Target: the flagellar protein FlbD, from the Terrabacteria group: MIELKRLNGEIYYLNPLLIETVEARPDVVITLITGKKLVVANTLDEVLAAFQSAMRLFTPTQVAWEVFKNTRHES

Starting binder, a nanobody: QVQLVESGGGLVQPGRSLRLSCAASGYGIIFIHMAWYRQAPGKQRELVASIILFGPTEYADSVKGRFTISRDNGKNTVYLQMNSLKPEDTAVYYCNVALGKYWGQGTQVTVSS

Modelled complex:
Amino acid sequence: MIELKRLNGEIYYLNPLLIETVEARPDVVITLITGKKLVVANTLDEVLAAFQSAMRLFTPTQVAWEVFKNTRHES
Amino acid sequence: QVQLVESGGGLVQPGRSLRLSCAASGYGIIFIHMAWYRQAPGKQRELVASIILFGPTEYADSVKGRFTISRDNGKNTVYLQMNSLKPEDTAVYYCNVALGKYWGQGTQVTVSS
């Protein structure tokens, strides 16, 4: 899970595996694999750092890797 | 607007190596999922390798141990290092971003003696 902040200050937790793209124009917009767009108050660097930290938690053992792989194939 | 340009294909002998590159144009957009697919004549396009930004890679069983996918972190360039090439690797190789949404034009890889 990554912690994001909406423009109104609300905290939002997002499964990083749902993220398709991240762009800054000038607000940071996250596009999900469903096509849904989220506008966040975080900077691009903050989103990327949070994503990178979350991905370190998925550094695989064999079992964790296979679960992760199978979830992605269904999306 | 996203454009993908593949390069690095060619004709090589069995056992040799090639490195494919794909650059996605698009200012300010970072793609989380990038992949390489291939299509041999008369066959369906198949997934060869995939990579998640800062995250895990995945490979088709037929290329595990021989092919390596990589990317520049935080950029939209993906690579496929293909070692120990076999005639069955002959195909047009396509890069893909956004889980099937954007595709390159393809680059031909031919492995033949």

No one has measured any of this binding: the structures and the outcomes alike come from computation.

## Step 1: Y27W

Is predicted binding to the target worse or better when the binder carries Y27W?

Neither; it comes out about the same, so the template stays as it is. Counting straight along the chain shown, Tyr27 sits in CDR1, the first of the nanobody's three binding loops. Its backbone makes a hydrogen bond to the target's Arg25. With Trp27, that bond is gone and no steady contact replaces it. Since the prediction hardly moves, this edge contact probably contributes little.

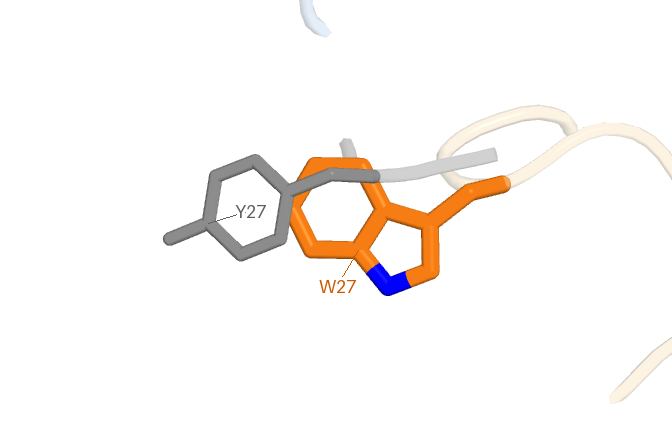
Close-up of Y27W, with the old side chain in gray and the new one in orange; no target residue is close enough to be drawn in blue. Dashes in these pictures mark polar contacts in a single prediction; the description keeps to bonds found in a majority of the models.

## Step 2: I32L and A98D

Hey, I32L together with A98D: good idea or bad idea for binding?

Bad idea; predicted binding drops a long way, and the template is kept. In the template, Ile32 in CDR1 rests against the target's Ile19, Glu20 and Phe51, and pairs backbone to backbone with Glu20. Ala98, in the third loop (CDR3), also lies against Glu20. With both mutations the model finds no placement it trusts, so the new contacts can't be read. Asp98 would put a negative charge beside the target's negative Glu20, a likely problem, but the pair doesn't show how much I32L adds.

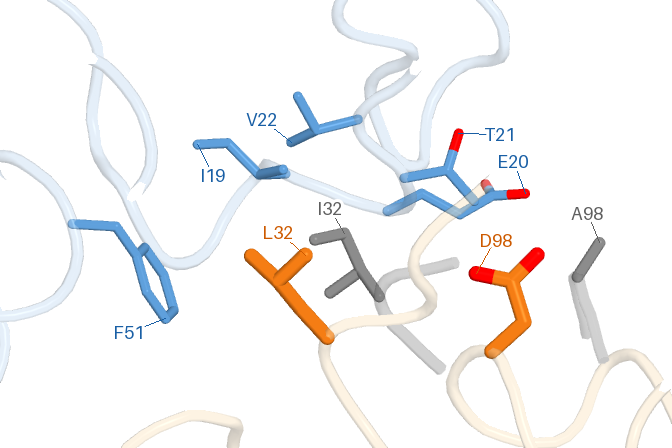
Close-up of I32L and A98D, with the target's Ile19, Glu20, Thr21, Val22 and Phe51.

## Step 3: I29T and G55F

Does the pair I29T and G55F reduce predicted binding to the target?

No, it increases it, and both mutations enter the template. In CDR1, Ile29 touches the target's Thr21 and Glu23; Thr29 keeps Thr21 and forms a hydrogen bond with Glu23. In CDR2, the second loop, Gly55 has no side chain and only grazes Met55 of the target. Phe55 reaches Met55, Phe58, Pro60 and Val63. A large greasy ring on a greasy patch is a plausible source of the gain, though the two mutations aren't separated here. Elsewhere, the binder's Ile52 gains the target's Val67, while Leu99 loses Ile33.

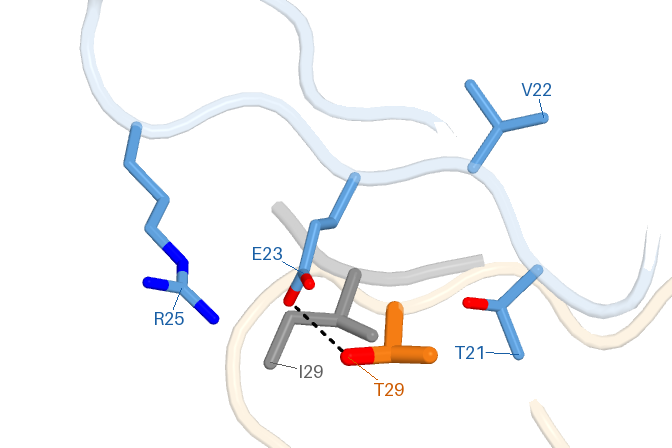
Close-up of I29T, with the target's Thr21, Val22, Glu23 and Arg25.

## Step 4: F54Y and G100K

Does the binder attach to the target better than before, by prediction, after F54Y and G100K?

Yes, it is expected to attach better, and the template takes on both. Phe54 in CDR2 lies against the target's Leu48, Phe51 and Gln52, and Tyr54 touches the same three. In CDR3, Gly100 is only loosely near Thr71 and Glu74; Lys100 stays loosely near Glu74. Its positive charge may suit that negative residue, but the contacts don't settle which mutation helps. Ile52 loses its contact with Val67 along the way.

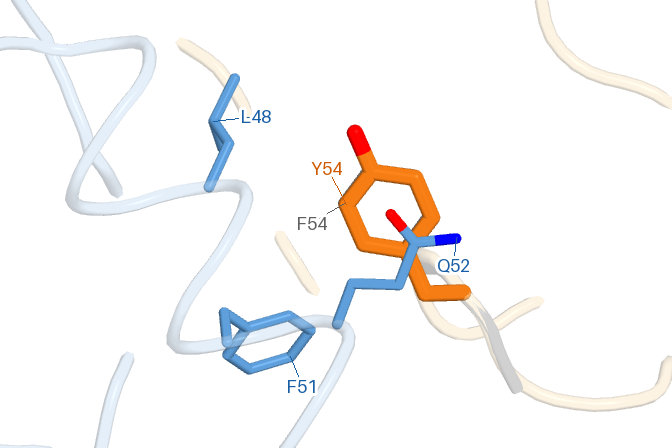
Close-up of F54Y, with the target's Leu48, Phe51 and Gln52.

## Step 5: I52T, L53F and L99F

Is predicted binding worse or better with I52T, L53F and L99F all at once?

Worse, and by a large margin; the template holds. Before the change, Ile52 in CDR2 sits loosely near the target's Met55 and Val63, its neighbor Leu53 rests on Phe51, and Leu99 in CDR3 touches Val67. Afterward the model has no trustworthy placement for the binder. Two of the three mutations add bulk, which may not fit, but nothing here shows which one does the damage.

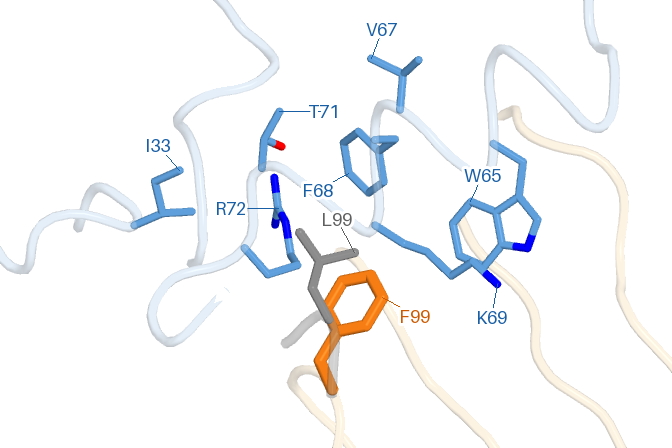
Close-up of L99F, with the target's Ile33, Trp65, Val67, Phe68, Lys69, Thr71 and Arg72.

## Step 6: I32T and K101H

Hey, I32T with K101H: good idea or bad idea?

Bad idea; predicted binding falls, and neither mutation is kept. Thr32 holds on to the backbone pairing with the target's Glu20 and its contacts with Ile19 and Phe51. Its side chain even adds hydrogen bonds to the backbone of Ile19 and Glu20. In CDR3, Lys101 forms a salt bridge with Glu20, and His101 is left only loosely near it. The lost charge pairing is a reasonable suspect, as is the smaller, more polar side chain at 32. A new contact between the binder's Leu47 and the target's Phe68 doesn't make up the difference.

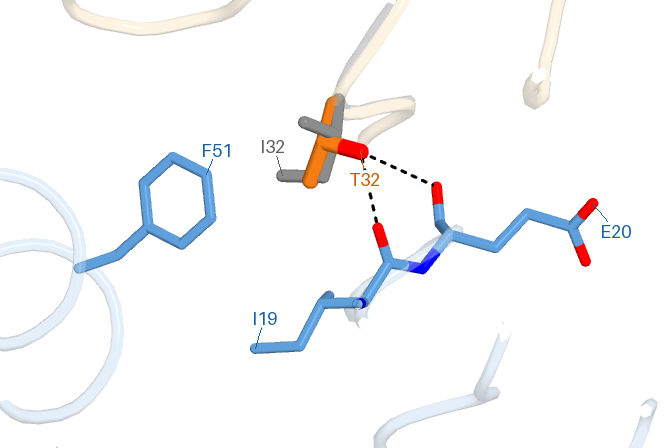
Close-up of I32T, with the target's Ile19, Glu20 and Phe51.

## Step 7: F31W, E58D and L99P

Do F31W, E58D and L99P together reduce predicted binding?

No, they raise it, and all three join the template. Phe31 in CDR1 touches the target's Thr21; the larger Trp31 covers Glu20 as well. In CDR3, Leu99 touches Val67, and Pro99 touches both Val67 and Thr71. In CDR2, Glu58 is only loosely near Pro60, and Asp58 has no steady contact at all. The added contacts at 31 and 99 may explain the gain, but the three changes can't be told apart.

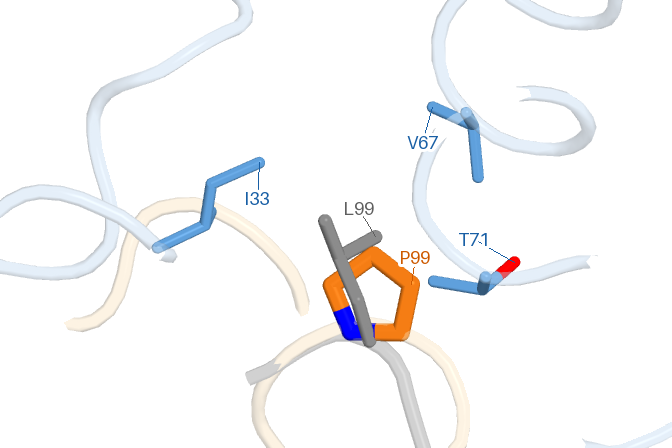
Close-up of L99P, with the target's Ile33, Val67 and Thr71.

## Step 8: I32R

Would the binder be expected to attach better than before after I32R, this time on its own?

No, it is predicted to attach far less well, and the template is unchanged. Ile32 sits among the target's Ile19, Glu20 and Phe51. With Arg32, the model no longer finds a placement it trusts. This is the cleanest evidence so far about position 32: a long, charged side chain is probably a poor match for a spot lined by Ile19 and Phe51, even with the negative Glu20 next door.

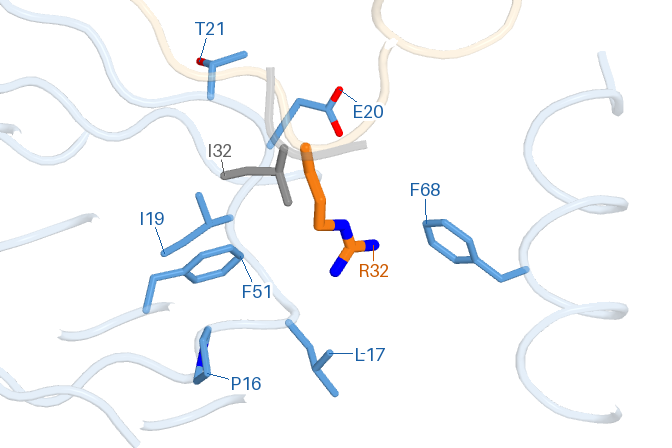
Close-up of I32R, with the target's Pro16, Leu17, Ile19, Glu20, Thr21, Phe51 and Phe68.

## Step 9: L53R, Y54K and F55L

Is predicted binding worse or better when three neighbors in CDR2 change together, as L53R, Y54K and F55L?

Much worse, so the template stays. Leu53 rests on the target's Phe51; Tyr54 covers Leu48, Phe51 and Gln52; Phe55 reaches Met55, Phe58, Pro60 and Val63. The mutant has no confident placement to compare. Two positive charges facing a mostly greasy surface is the likeliest trouble, though the share of each mutation is unknown.

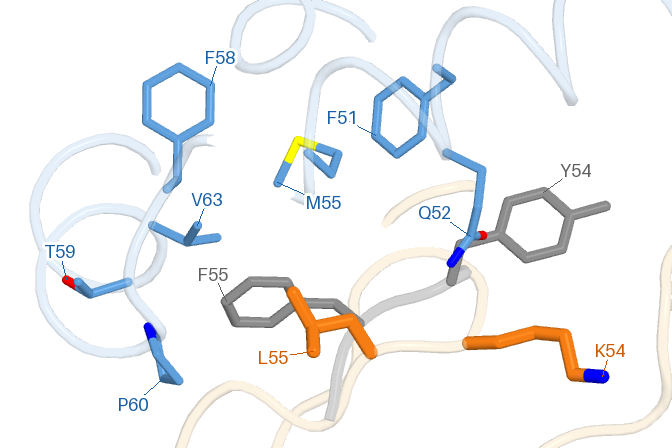
Close-up of F55L and Y54K, with the target's Phe51, Gln52, Met55, Phe58, Thr59, Pro60 and Val63.

## Step 10: G28T and I52F

Hey, G28T plus I52F: good or bad for binding?

Bad, and heavily so by prediction; the template is kept. Position 28, in CDR1, stays at the fringe with either residue. Phe52 gains plenty, touching the target's Leu17, Phe51, Met55 and Val67, where Ile52 is only loosely near Met55 and Val63. But Tyr54 loses Leu48, and Phe55 loses Phe58 and Pro60. The bulkier ring at 52 probably crowds out its neighbors, so its own new contacts come at their expense.

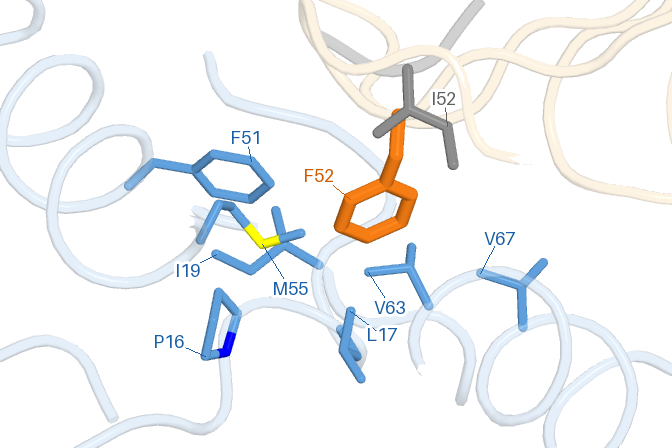
Close-up of I52F, with the target's Pro16, Leu17, Ile19, Phe51, Met55, Val63 and Val67.

## Step 11: Y54F and F55G

Does the combination of Y54F and F55G reduce predicted binding to the target?

Yes, by a lot, and the template doesn't change. Phe54 keeps the target's Phe51 and Gln52 and swaps Leu48 for Met55. Gly55 keeps only a faint touch on Met55, where Phe55 has four partners. The whole binder also shifts: Thr29 now rests against Glu23, and Pro99 lets go of Val67. Losing the large side chain at 55 is a natural explanation, but Y54F is still tangled up in it.

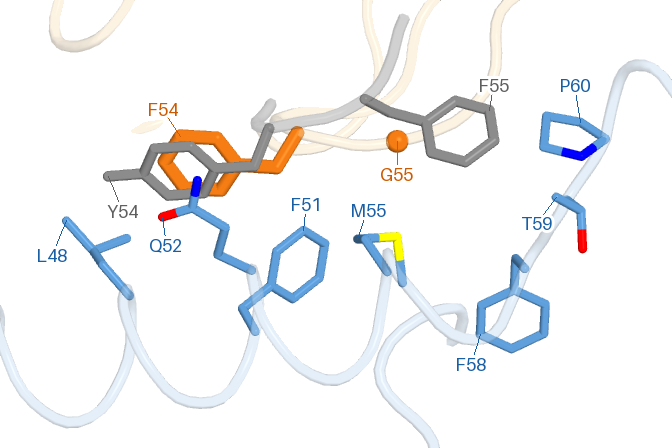
Close-up of Y54F and F55G, with the target's Leu48, Phe51, Gln52, Met55, Phe58, Thr59 and Pro60.

## Step 12: L53I and F55Y

After L53I and F55Y, is the binder predicted to attach better than before?

No, it is expected to attach less well, and the template stays put. Ile53 still rests on the target's Phe51. Tyr55 keeps Met55, Pro60 and Val63, and its side chain gains hydrogen bonds to the backbone of Phe58 and Thr59, yet it no longer lies against Phe58's side. On paper that looks like a fair trade, so the contacts don't really explain the drop.

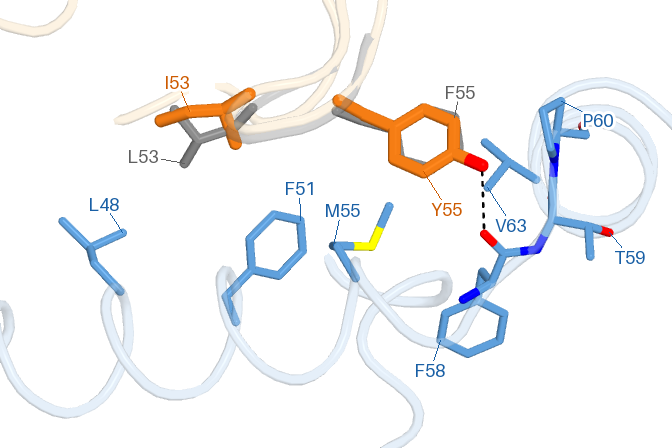
Close-up of F55Y and L53I, with the target's Leu48, Phe51, Met55, Phe58, Thr59, Pro60 and Val63.

## Step 13: Y54F

Is predicted binding worse or better with Y54F alone?

Neither; it is about unchanged, and the template keeps Tyr54. Phe54 touches the same three target residues, Leu48, Phe51 and Gln52. The two side chains differ only by a hydroxyl group, which apparently matters little here. That also casts light on step 11: most of the loss there probably traces to F55G.

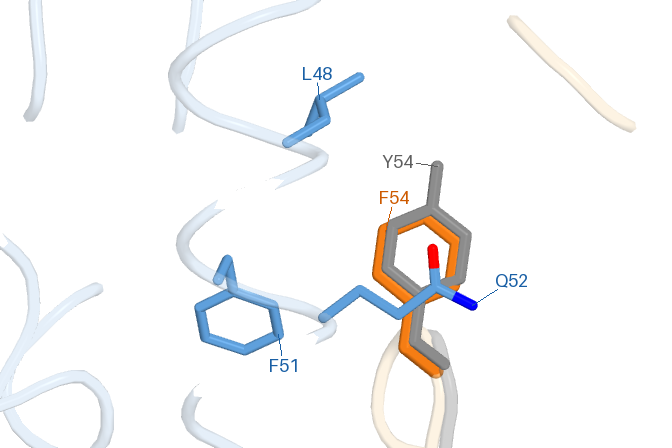
Close-up of Y54F, with the target's Leu48, Phe51 and Gln52.

## Step 14: T29I, Y54F and A98R

Hey, how about T29I, Y54F and A98R together: good idea or bad?

Bad idea; predicted binding drops steeply, and the template holds. Y54F is neutral on its own, so suspicion falls on the other two. Ile29 still touches the target's Thr21 and Glu23 but gives up the hydrogen bond to Glu23. Arg98 forms a salt bridge with Glu20, while Lys101 loses the one it had. One charge pairing seems merely to replace another, so nothing is clearly won. A new contact from His33 to Val67 doesn't rescue the design.

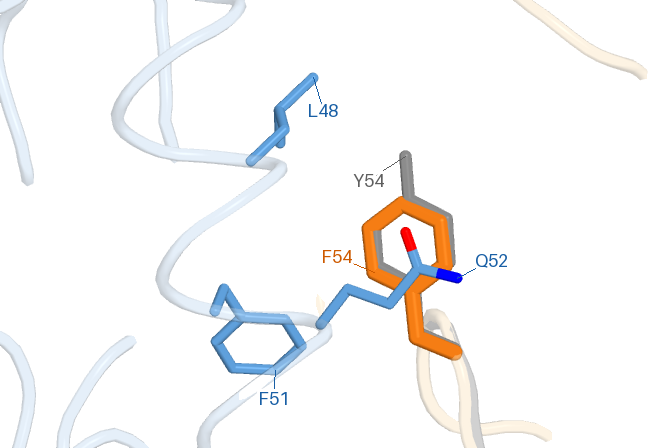
Close-up of Y54F, with the target's Leu48, Phe51 and Gln52.

## Step 15: Y54V and K100I

Do Y54V and K100I reduce predicted binding?

Yes, severely, and the template is retained. Tyr54 covers the target's Leu48, Phe51 and Gln52, while Lys100 sits loosely near Thr71. With Val54 and Ile100, the model has no placement it trusts. Val is smaller than Tyr and has no ring, so it probably covers that patch poorly; the loss of a positive charge at 100 may matter too.

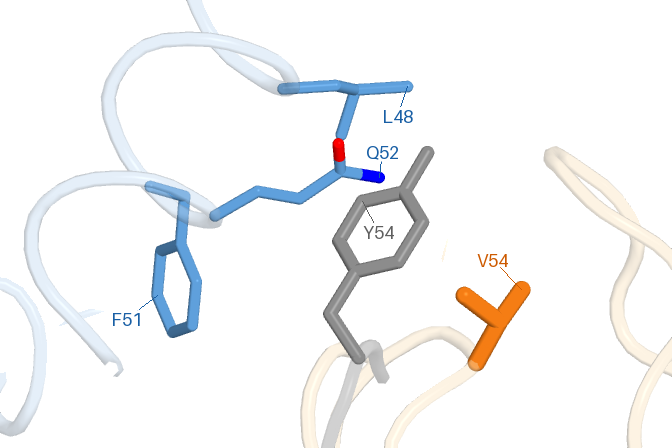
Close-up of Y54V, with the target's Leu48, Phe51 and Gln52.

## Step 16: H33F

Could the binder be expected to attach better than before after H33F?

Yes, it is predicted to attach better, and Phe33 enters the template. His33, at the end of CDR1, has no steady contact with the target. Phe33 rests against Val67 and Phe68, and Lys100 now touches Thr71 firmly. A greasy ring meeting two greasy residues is a simple likely reason, and with only one mutation made, the gain belongs to it.

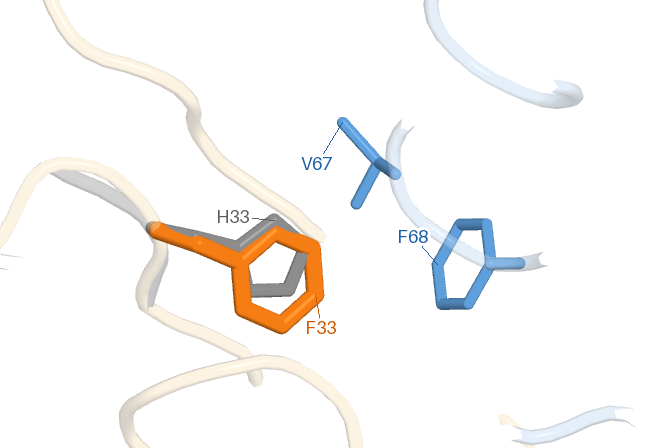
Close-up of H33F, with the target's Val67 and Phe68.

## Step 17: F55V

Is predicted binding worse or better with F55V?

Worse, so Phe55 stays in the template. Val55 still touches the target's Met55, Pro60 and Val63 but loses Phe58. Nearby, Ile52 picks up Val63 and Pro56 picks up Pro60, without closing the gap. Val is greasy but small, so it probably fills this patch less completely.

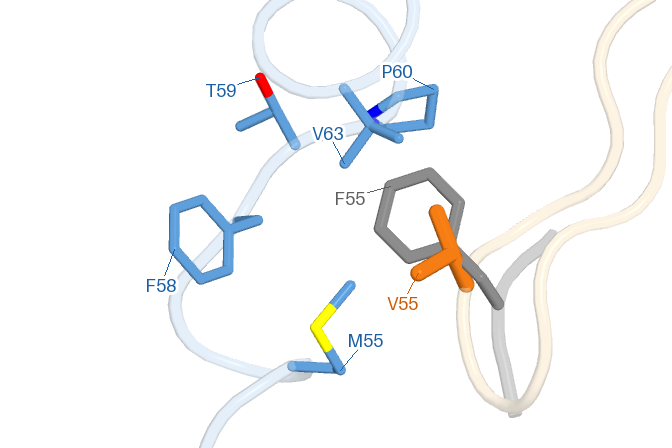
Close-up of F55V, with the target's Met55, Phe58, Thr59, Pro60 and Val63.

## Step 18: L53W and P99F

Hey, L53W and P99F: good idea or bad idea?

Bad idea; the predicted loss is large, and the template is unchanged. Trp53 adds the target's Leu48 to Phe51, and Phe99 trades Val67 for Trp65 and Arg72 while keeping Phe68. But the binder shifts. Phe33 turns from Val67 to Trp65, Tyr54 loses Phe51 and Gln52, and new touches by Ile32 on Val22 and Leu47 on Trp65 don't compensate. The two larger side chains probably force the move, though either might be enough.

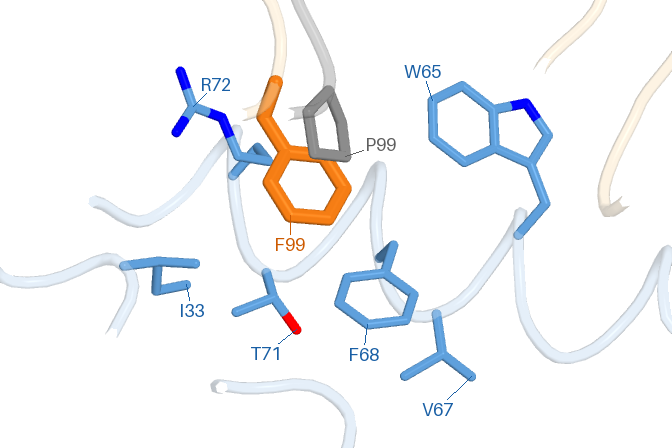
Close-up of P99F, with the target's Ile33, Trp65, Val67, Phe68, Thr71 and Arg72.

## Step 19: F55H

Does F55H reduce predicted binding to the target?

Yes, it reduces it, and the template keeps Phe55. Like Val55, His55 keeps the target's Met55, Pro60 and Val63 and loses Phe58. His has a ring, but a smaller and more polar one, probably less at home on this greasy patch.

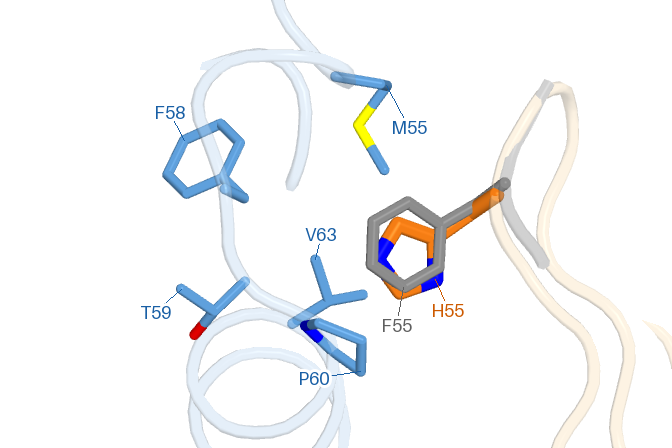
Close-up of F55H, with the target's Met55, Phe58, Thr59, Pro60 and Val63.

## The design after the last step

The best design is therefore the template from step 16, predicted to bind far better than the start. It carries I29T, F31W, H33F, F54Y, G55F, E58D, L99P and G100K: QVQLVESGGGLVQPGRSLRLSCAASGYGTIWIFMAWYRQAPGKQRELVASIILYFPTDYADSVKGRFTISRDNGKNTVYLQMNSLKPEDTAVYYCNVAPKKYWGQGTQVTVSS

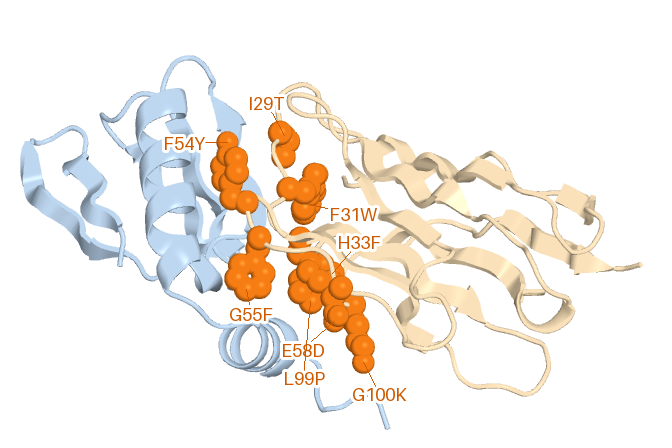
The whole final complex, with the target in pale blue, the binder in pale orange, and the side chains that differ from the start as orange spheres.

## What this target wants from a binder

The predictions favor a greasy CDR2 with a large aromatic at its tip. Position 55 is the best tested: Phe beats Val and His in single swaps, and Gly and Tyr fare worse in company. Position 54 accepts Tyr or Phe equally, while Val and Lys appear only in failed combinations. Leu53 is best left alone, since every set that changes it does worse, though never by itself.

In CDR1, position 32 calls for Ile. Arg alone is ruinous by prediction, and Thr and Leu lose in pairs. Phe33 is a clear gain against the target's Val67 and Phe68. Thr29 and Trp31 arrive with improvements but are never isolated, and position 27 seems free to vary.

In CDR3, the target's acidic residues favor positive charge in the right places: Lys101 pairs with Glu20, and in the final model Lys100 pairs with Glu74. Both readings rest on combined mutations. Position 98 seems to want something small, as Asp and Arg both appear in steep losses, and Pro99 looks safer than Phe.

Above all, the predictions warn against putting charge on the greasy patches, and against adding bulk that pushes good neighbors away. A new contact helps only if the old ones survive it.